Side-chain replacements in a nanobody against a Bacillota UPF0102 protein

The site on the UPF0102 protein SAMN05660242_3359 posed a mixed chemical problem. Nonpolar side chains from a helix and a strand lay among numerous lysines, so a binder had to cover a greasy surface while leaving the surrounding charges paired or exposed to water.

Target sequence: MNNKVLGNLGENIAEKYLKKYGYSIIEKNFRCAIGEIDIIAINKNSLVFVEVKTRTSTKFGYPKEAVNYYKKNKIIKVAETFITYHKNYINYMFRFDVIEVLIDPNSFKLNKLNHIKNAFTL

Starting nanobody (VHH): QVQLVESGGGLVQAGGSLRLSCAASGFTDGIVYVAWFRRAPGKEREFVAAINWDDGRTFYTDSVKGRFTISRDHAKNTVSLQMNSLRPEDTAVYYCATLDVETGESYWGQGTRVTVSA

Predicted starting complex, target first:
């Protein structure tokens, strides 16, 4: 399975999941010079920055999908850039989430979705 | 109820061409990609090509790039795979498939057999 197809499928699944659970999608694939955030959404009084991690079935060399320190800092800086250009969200609570999506590339099937709220802070 | 029906398989000599068709019905808003997979004798099923149903963006496995072309036709509700410069190693049952991103369910056709003789 092409990694770009898998990544795009994972993001679409995450978007539909978020809408199902009452999130309003504000932006997808927001980019600036520093980096990118996969999904930006609102839930109640929270502005939620979402990183989507798409995985395949377990094999040798299955990559670790934890958000490391350097990626966390980059996401925070990109989020600050978004808020700078969209000051109407300045009074929202800010939250950083991860959605993990497990897709079987051979059966073309969603096996699992895991929504990790407040995956990181600071 | 998503349904996919493949056609166009057959016997062809190496270097020849075939065009596969996948007739689709029952697509929902959750359908984003339609893909071709194949299963050669004694091997696992493998990805061949995919097309984004809405914008037509295409993806190919390396072994078919430049030889195979995936396309879609919204008016006919079909996805096609034009296979050129066929090789004996392209011999397989070819499957059309999709994933509904809202439900997570996959849908598969019954397959169409392609045989490439030396």
């Amino acid at each position: 399975m092409n990694n770009k197809v898998l990544g795009n499928l994972g993001e679409n699944i995450a978007e539909k999941y978020l809408k199902k659970y009452g999130y309003s999608i504000i932006e997808k694939n927001f980019r600036c010079a520093i980096g990118e955030i996969d999904i930006i959404a609102i839930n109640k009084n929270s502005l939620v920055f979402v990183e989507v991690k798409t995985r395949t079935s377990t094999k040798f060399g299955y990559p670790k999908e934890a958000v490391n320190y350097y990626k966390k800092n980059k996401i925070i800086k990109v989020a600050e850039t978004f808020i700078t250009y969209h000051k109407n969200y300045i009074n929202y609570m800010f939250r950083f989430d991860v959605i993990e999506v497990l897709i079987d590339p051979n059966s073309f099937k969603l096996n699992k979705l895991n929504h990790i709220k407040n995956a990181f802070t600071l | 109820q998503v349904q996919l029906v493949e056609s166009g398989g057959g016997l062809v000599q190496a270097g020849g061409s075939l065009r596969l068709s996948c007739a689709a019905s029952g697509f929902t808003d959750g359908i984003v990609y339609v893909a071709w997979f194949r299963r050669a004798p004694g091997k696992e099923r493998e990805f061949v090509a995919a097309i984004n149903w809405d914008d037509g963006r295409t993806f190919y496995t390396d072994s078919v790039k430049g030889r195979f072309t995936i396309s879609r036709d919204h008016a006919k509700n079909t996805v096609s795979l034009q296979m050129n410069s066929l090789r004996p190693e392209d011999t397989a049952v070819y499957y059309c498939a999709t994933l509904d991103v809202e439900t997570g369910e996959s849908y598969w056709g019954q397959g169409t057999r392609v045989t490439v003789s030396a």

Residues were numbered sequentially along each chain, not by an antibody scheme. All structures and effects described here were computed predictions, and real binding may differ.

In the starting model, binder Y33 (CDR1), F59 (CDR2) and V101 (CDR3) rested on the target helix, where binder E102 formed a salt bridge with K16. Binder A35, F37, L99, S106 and W108 gathered around target F108.

(1) E102T was predicted to leave the binder about as potent as the starting design. In CDR3, the glutamate had lain against target K16 and paired with its charge, whereas threonine only grazed target K20. The salt bridge therefore appeared dispensable in this setting. The starting design remained the running best.

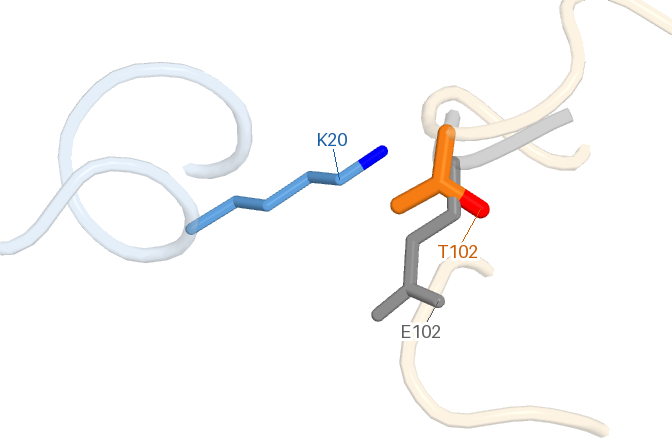
E102T near target K20, with the old binder laid onto the new pose; in close-ups the old side chain is gray, the new one orange and target residues blue. Each close-up shows one of several predicted models, with close polar atoms joined by dashes; only those that persist from model to model count as bonds in the text.

(2) G104D greatly weakened predicted binding and was discarded. This CDR3 glycine had made glancing contact with target K109 and L110, but the candidate could not be placed reliably on the target. A carboxylate may have been unwelcome beside the leucine, although no dependable contacts were available to support this.

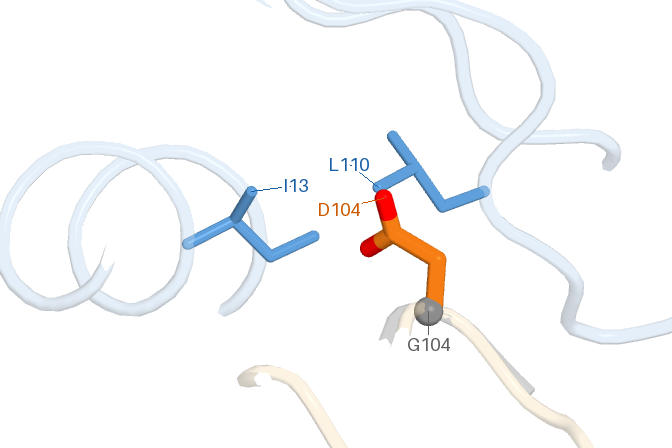
G104D laid onto the earlier design's pose, with target I13 and L110.

(3) With S106T, the binder was expected to bind about equally well. The CDR3 serine had hydrogen-bonded to the backbone of target S107 and touched target F108 and K109. Threonine stayed against F108 and bonded to its backbone instead, plausibly an even exchange. Serine was retained.

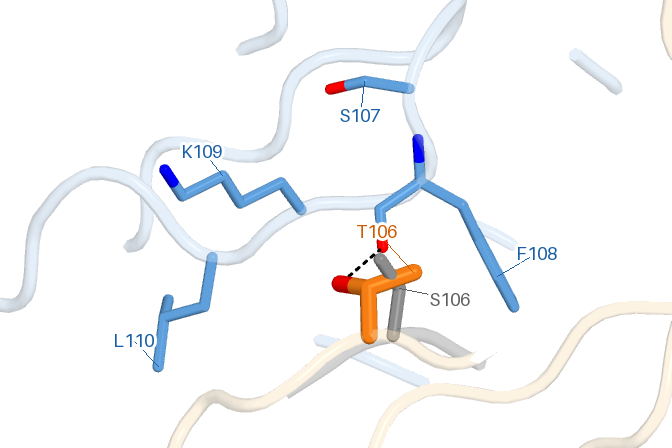
S106T with target S107, F108, K109 and L110.

(4) G30S rendered the binder far more potent in the prediction. The CDR1 glycine had no stable contact, and serine itself only brushed target K16, but neighbouring binder D29 gained a salt bridge to that lysine. Serine is less flexible than glycine and may have helped indirectly by shaping the loop. This candidate became the running best.

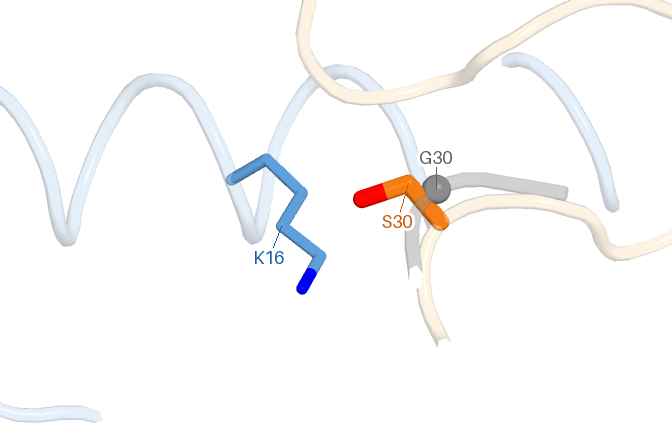
G30S with target K16.

(5) E102D weakened modelled binding and was not kept. Glutamate had rested on target K16, while the shorter aspartate formed a salt bridge with target K20 in a shifted pose. Binder D29 traded its salt bridge to K16 for a backbone hydrogen bond, and binder Y33 left target V5 and N8 to bond with N12. The gains apparently did not cover the losses.

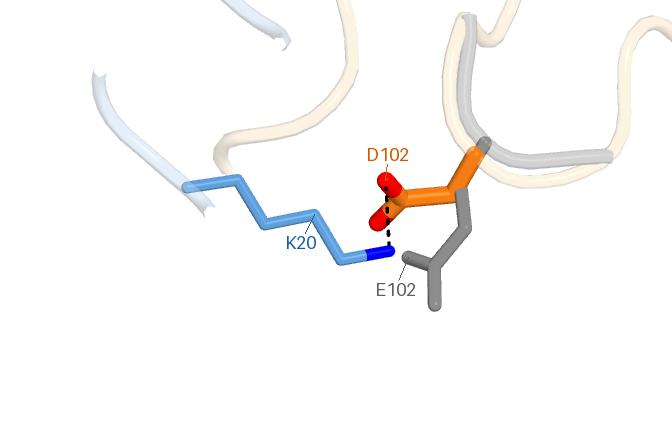
E102D near target K20, with the old binder laid onto the new pose.

(6) With G104Y, the binder was expected to bind worse. In the running best, glycine shared a backbone-to-backbone hydrogen bond with target L110. Tyrosine replaced this with packing against target I13 and L110, while binder E105 lost a salt bridge to target K109 and binder S106 lost its bond to target S107. The ring may have pried CDR3 from the strand, and it was not adopted.

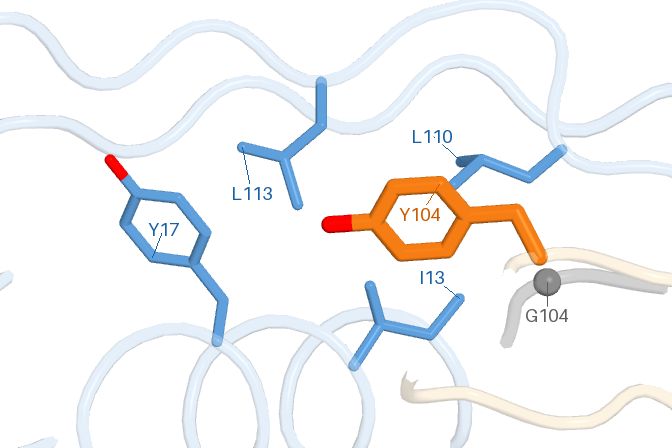
G104Y with target I13, Y17, L110 and L113.

(7) R57H was predicted to make the binder less potent than the running best. Neither arginine nor histidine held a consistent target contact at this CDR2 position, so the contacts did not explain the decline. Arginine stayed.

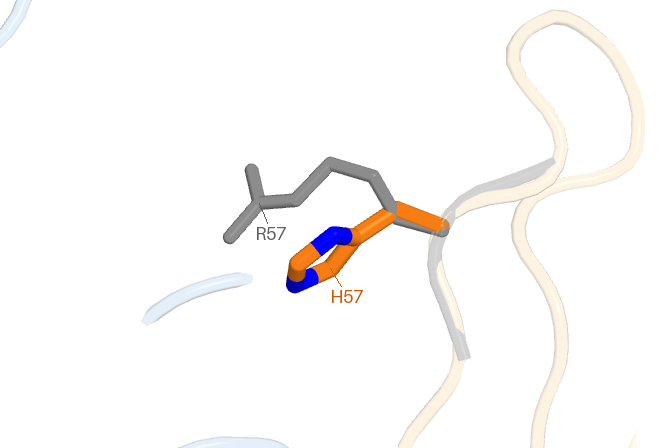
R57H, with the old binder laid onto the new pose and no target residue near enough to draw.

(8) E102Y weakened computed binding and was set aside. Tyrosine lay against target K16 as glutamate had, but binder D29 exchanged its salt bridge for a backbone hydrogen bond, and binder F37 lost target M1. Removing an acid near lysines may have contributed, although the earlier tolerance of threonine argued against charge alone.

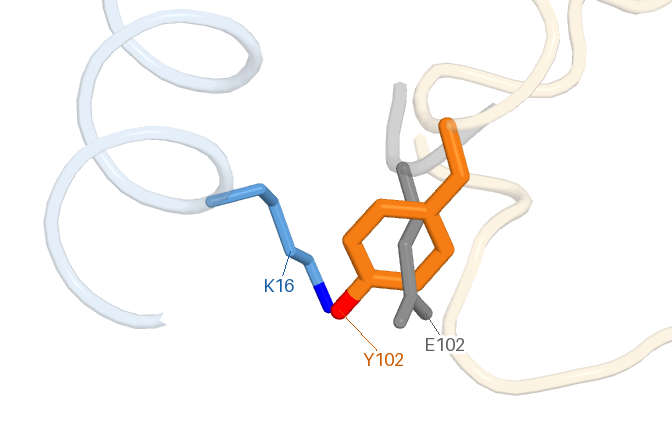
E102Y with target K16.

(9) With V101R, the binder was expected to bind worse. The CDR3 valine had nestled against target N12, I13 and K16. The candidate adopted a different pose, in which arginine made a backbone hydrogen bond to target N118. A long cation probably suited the original nonpolar, lysine-flanked patch poorly, and valine was kept.

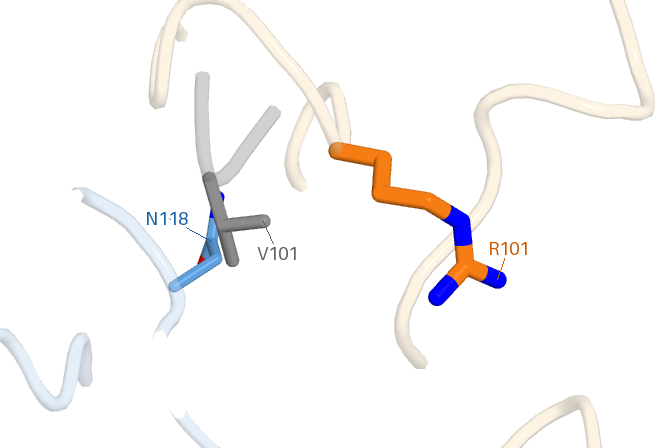
V101R near target N118, with the old binder laid onto the new pose.

(10) V101D rendered the modelled binder less potent and was rejected. Aspartate still touched target K16 but formed no salt bridge, and it lost valine's contacts with target N12 and I13. Since both charges had fared badly, the position appeared to prefer a nonpolar side chain.

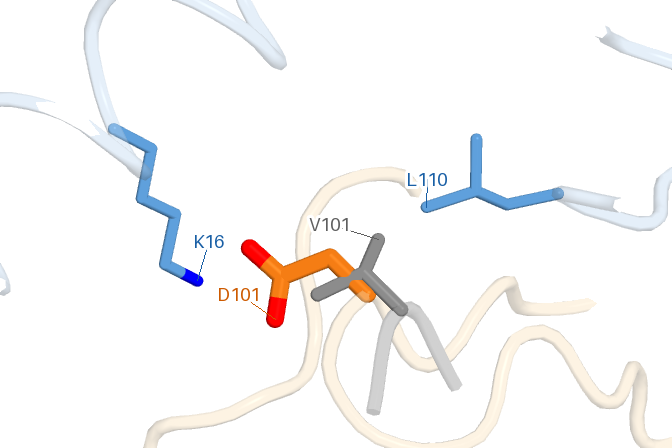
V101D near target K16 and L110, with the old binder laid onto the new pose.

(11) V101L improved predicted binding. Leucine kept target K16 and reached Y17 in place of N12 and I13 as the pose shifted. Binder V32 now covered I13, and binder D29 and I31 made backbone hydrogen bonds to K16. These gains seemingly outweighed the loss of the D29 salt bridge and of binder Y33's contacts with target V5 and N8. The replacement joined G30S in the running best.

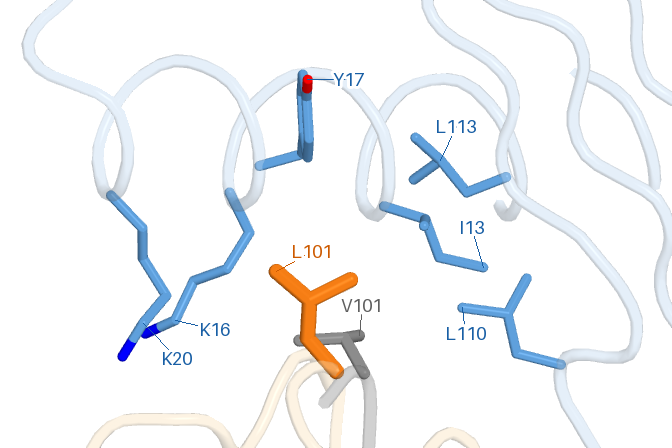
V101L near target I13, K16, Y17 and L110, with the old binder laid onto the new pose.

(12) With L101Y, the binder was expected to bind worse. Tyrosine preserved leucine's contacts with target K16 and Y17 and added K20. However, binder Y33 lost target F108, and binder D55 lost its salt bridge to target K28. The larger ring may have disturbed the wider fit, so leucine remained.

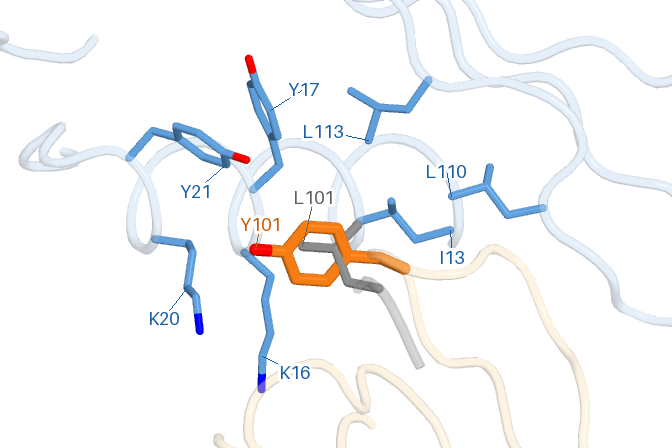
L101Y among target residues including K16, Y17, K20 and Y21.

(13) G104A was predicted to render the binder more potent. Alanine preserved the backbone hydrogen bond with target L110 and added packing against that residue. Binder D54 gained a salt bridge to target K19, although binder Y33 and W108 lost contact with target F108 and S107, respectively. A methyl group seemed small enough to fit without breaking the backbone pairing, and the replacement was carried forward.

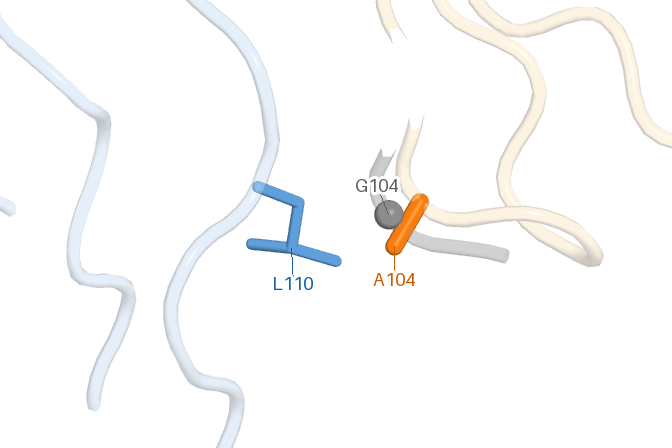
G104A with target L110.

(14) D29R sharply weakened modelled binding and was dropped. The CDR1 aspartate had made a backbone hydrogen bond to target K16, which arginine scarcely reached. The pose shifted, and despite new contacts elsewhere, binder I31 lost its bond to K16 and binder V32 left target I13 and K16. Repulsion from the lysine-rich helix may have dislodged the loop.

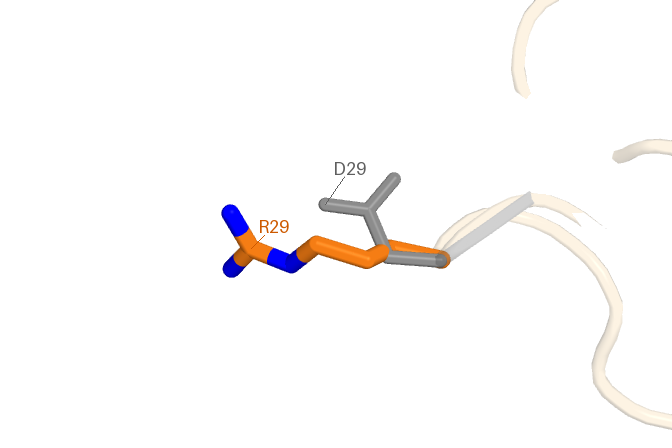
D29R, with the old binder laid onto the new pose and no target residue within drawing range.

(15) With A104W, the binder was expected to bind far worse. Tryptophan spread across target L110, K112 and L113 but forfeited alanine's backbone hydrogen bond. Binder I31 also lost its bond to target K16, and binder D54 its salt bridge to target K19. As with tyrosine, bulk appeared incompatible with backbone pairing, and alanine stayed.

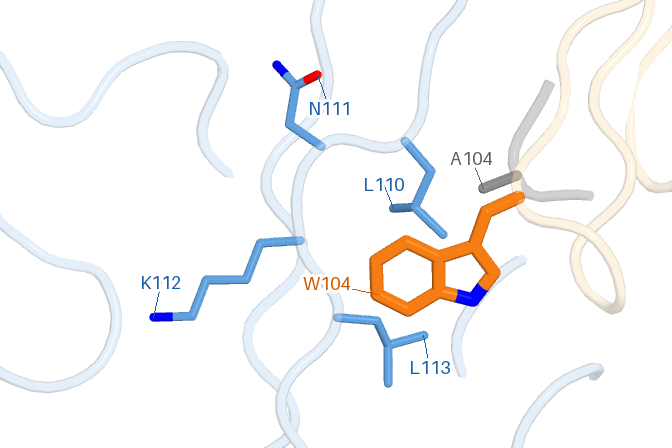
A104W with target L110, N111, K112 and L113.

(16) D54A made the binder far less potent in the prediction and was not retained. The CDR2 aspartate had formed salt bridges with target K16 and K19, whereas the alanine candidate yielded no trustworthy pose. This suggested that the paired charges helped to anchor the binder.

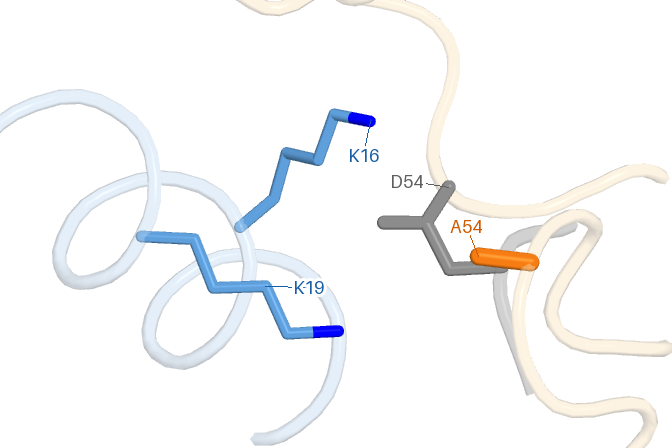
D54A laid onto the earlier design's pose, with target K16 and K19.

The best design overall was G30S/V101L/G104A. It had a confidently modelled interface and was predicted to bind far better than the starting nanobody.

Final sequence: QVQLVESGGGLVQAGGSLRLSCAASGFTDSIVYVAWFRRAPGKEREFVAAINWDDGRTFYTDSVKGRFTISRDHAKNTVSLQMNSLRPEDTAVYYCATLDLETAESYWGQGTRVTVSA

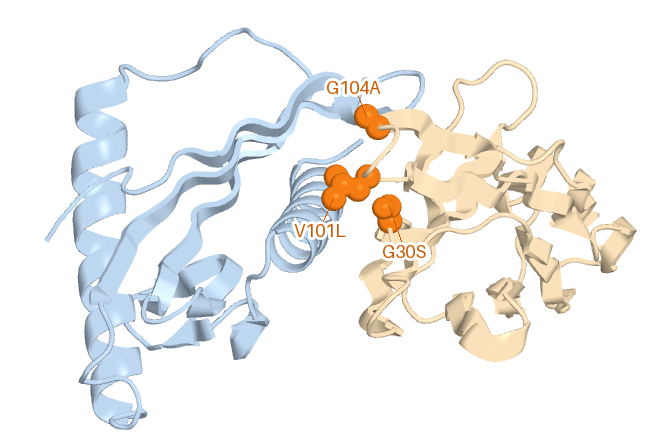
The final complex, with the target pale blue, the binder pale orange and side chains that differ from the start as orange spheres.

Taken together, the predictions favored a nonpolar centre bordered by acids. Binder V32, Y33, F59, L99 and L101 covered the target helix, while binder F37 and W108 held target F108. Around them, binder D54 paired with target K16 and K19, D55 with target K28, and E102 with target K20. In CDR1, serine was preferred to glycine at position 30, between the residues making backbone hydrogen bonds to target K16.

In the binder's CDR3, the predictions favored an aliphatic leucine at 101 and a small alanine at 104 that preserved backbone pairing with target L110. Threonine was tolerated at 102 and 106 in the starting design. The choices to avoid were a charge or tyrosine at 101, aspartate or a large ring at 104, aspartate or tyrosine at 102, histidine at 57, charge reversal at 29 and removal of the acid at 54.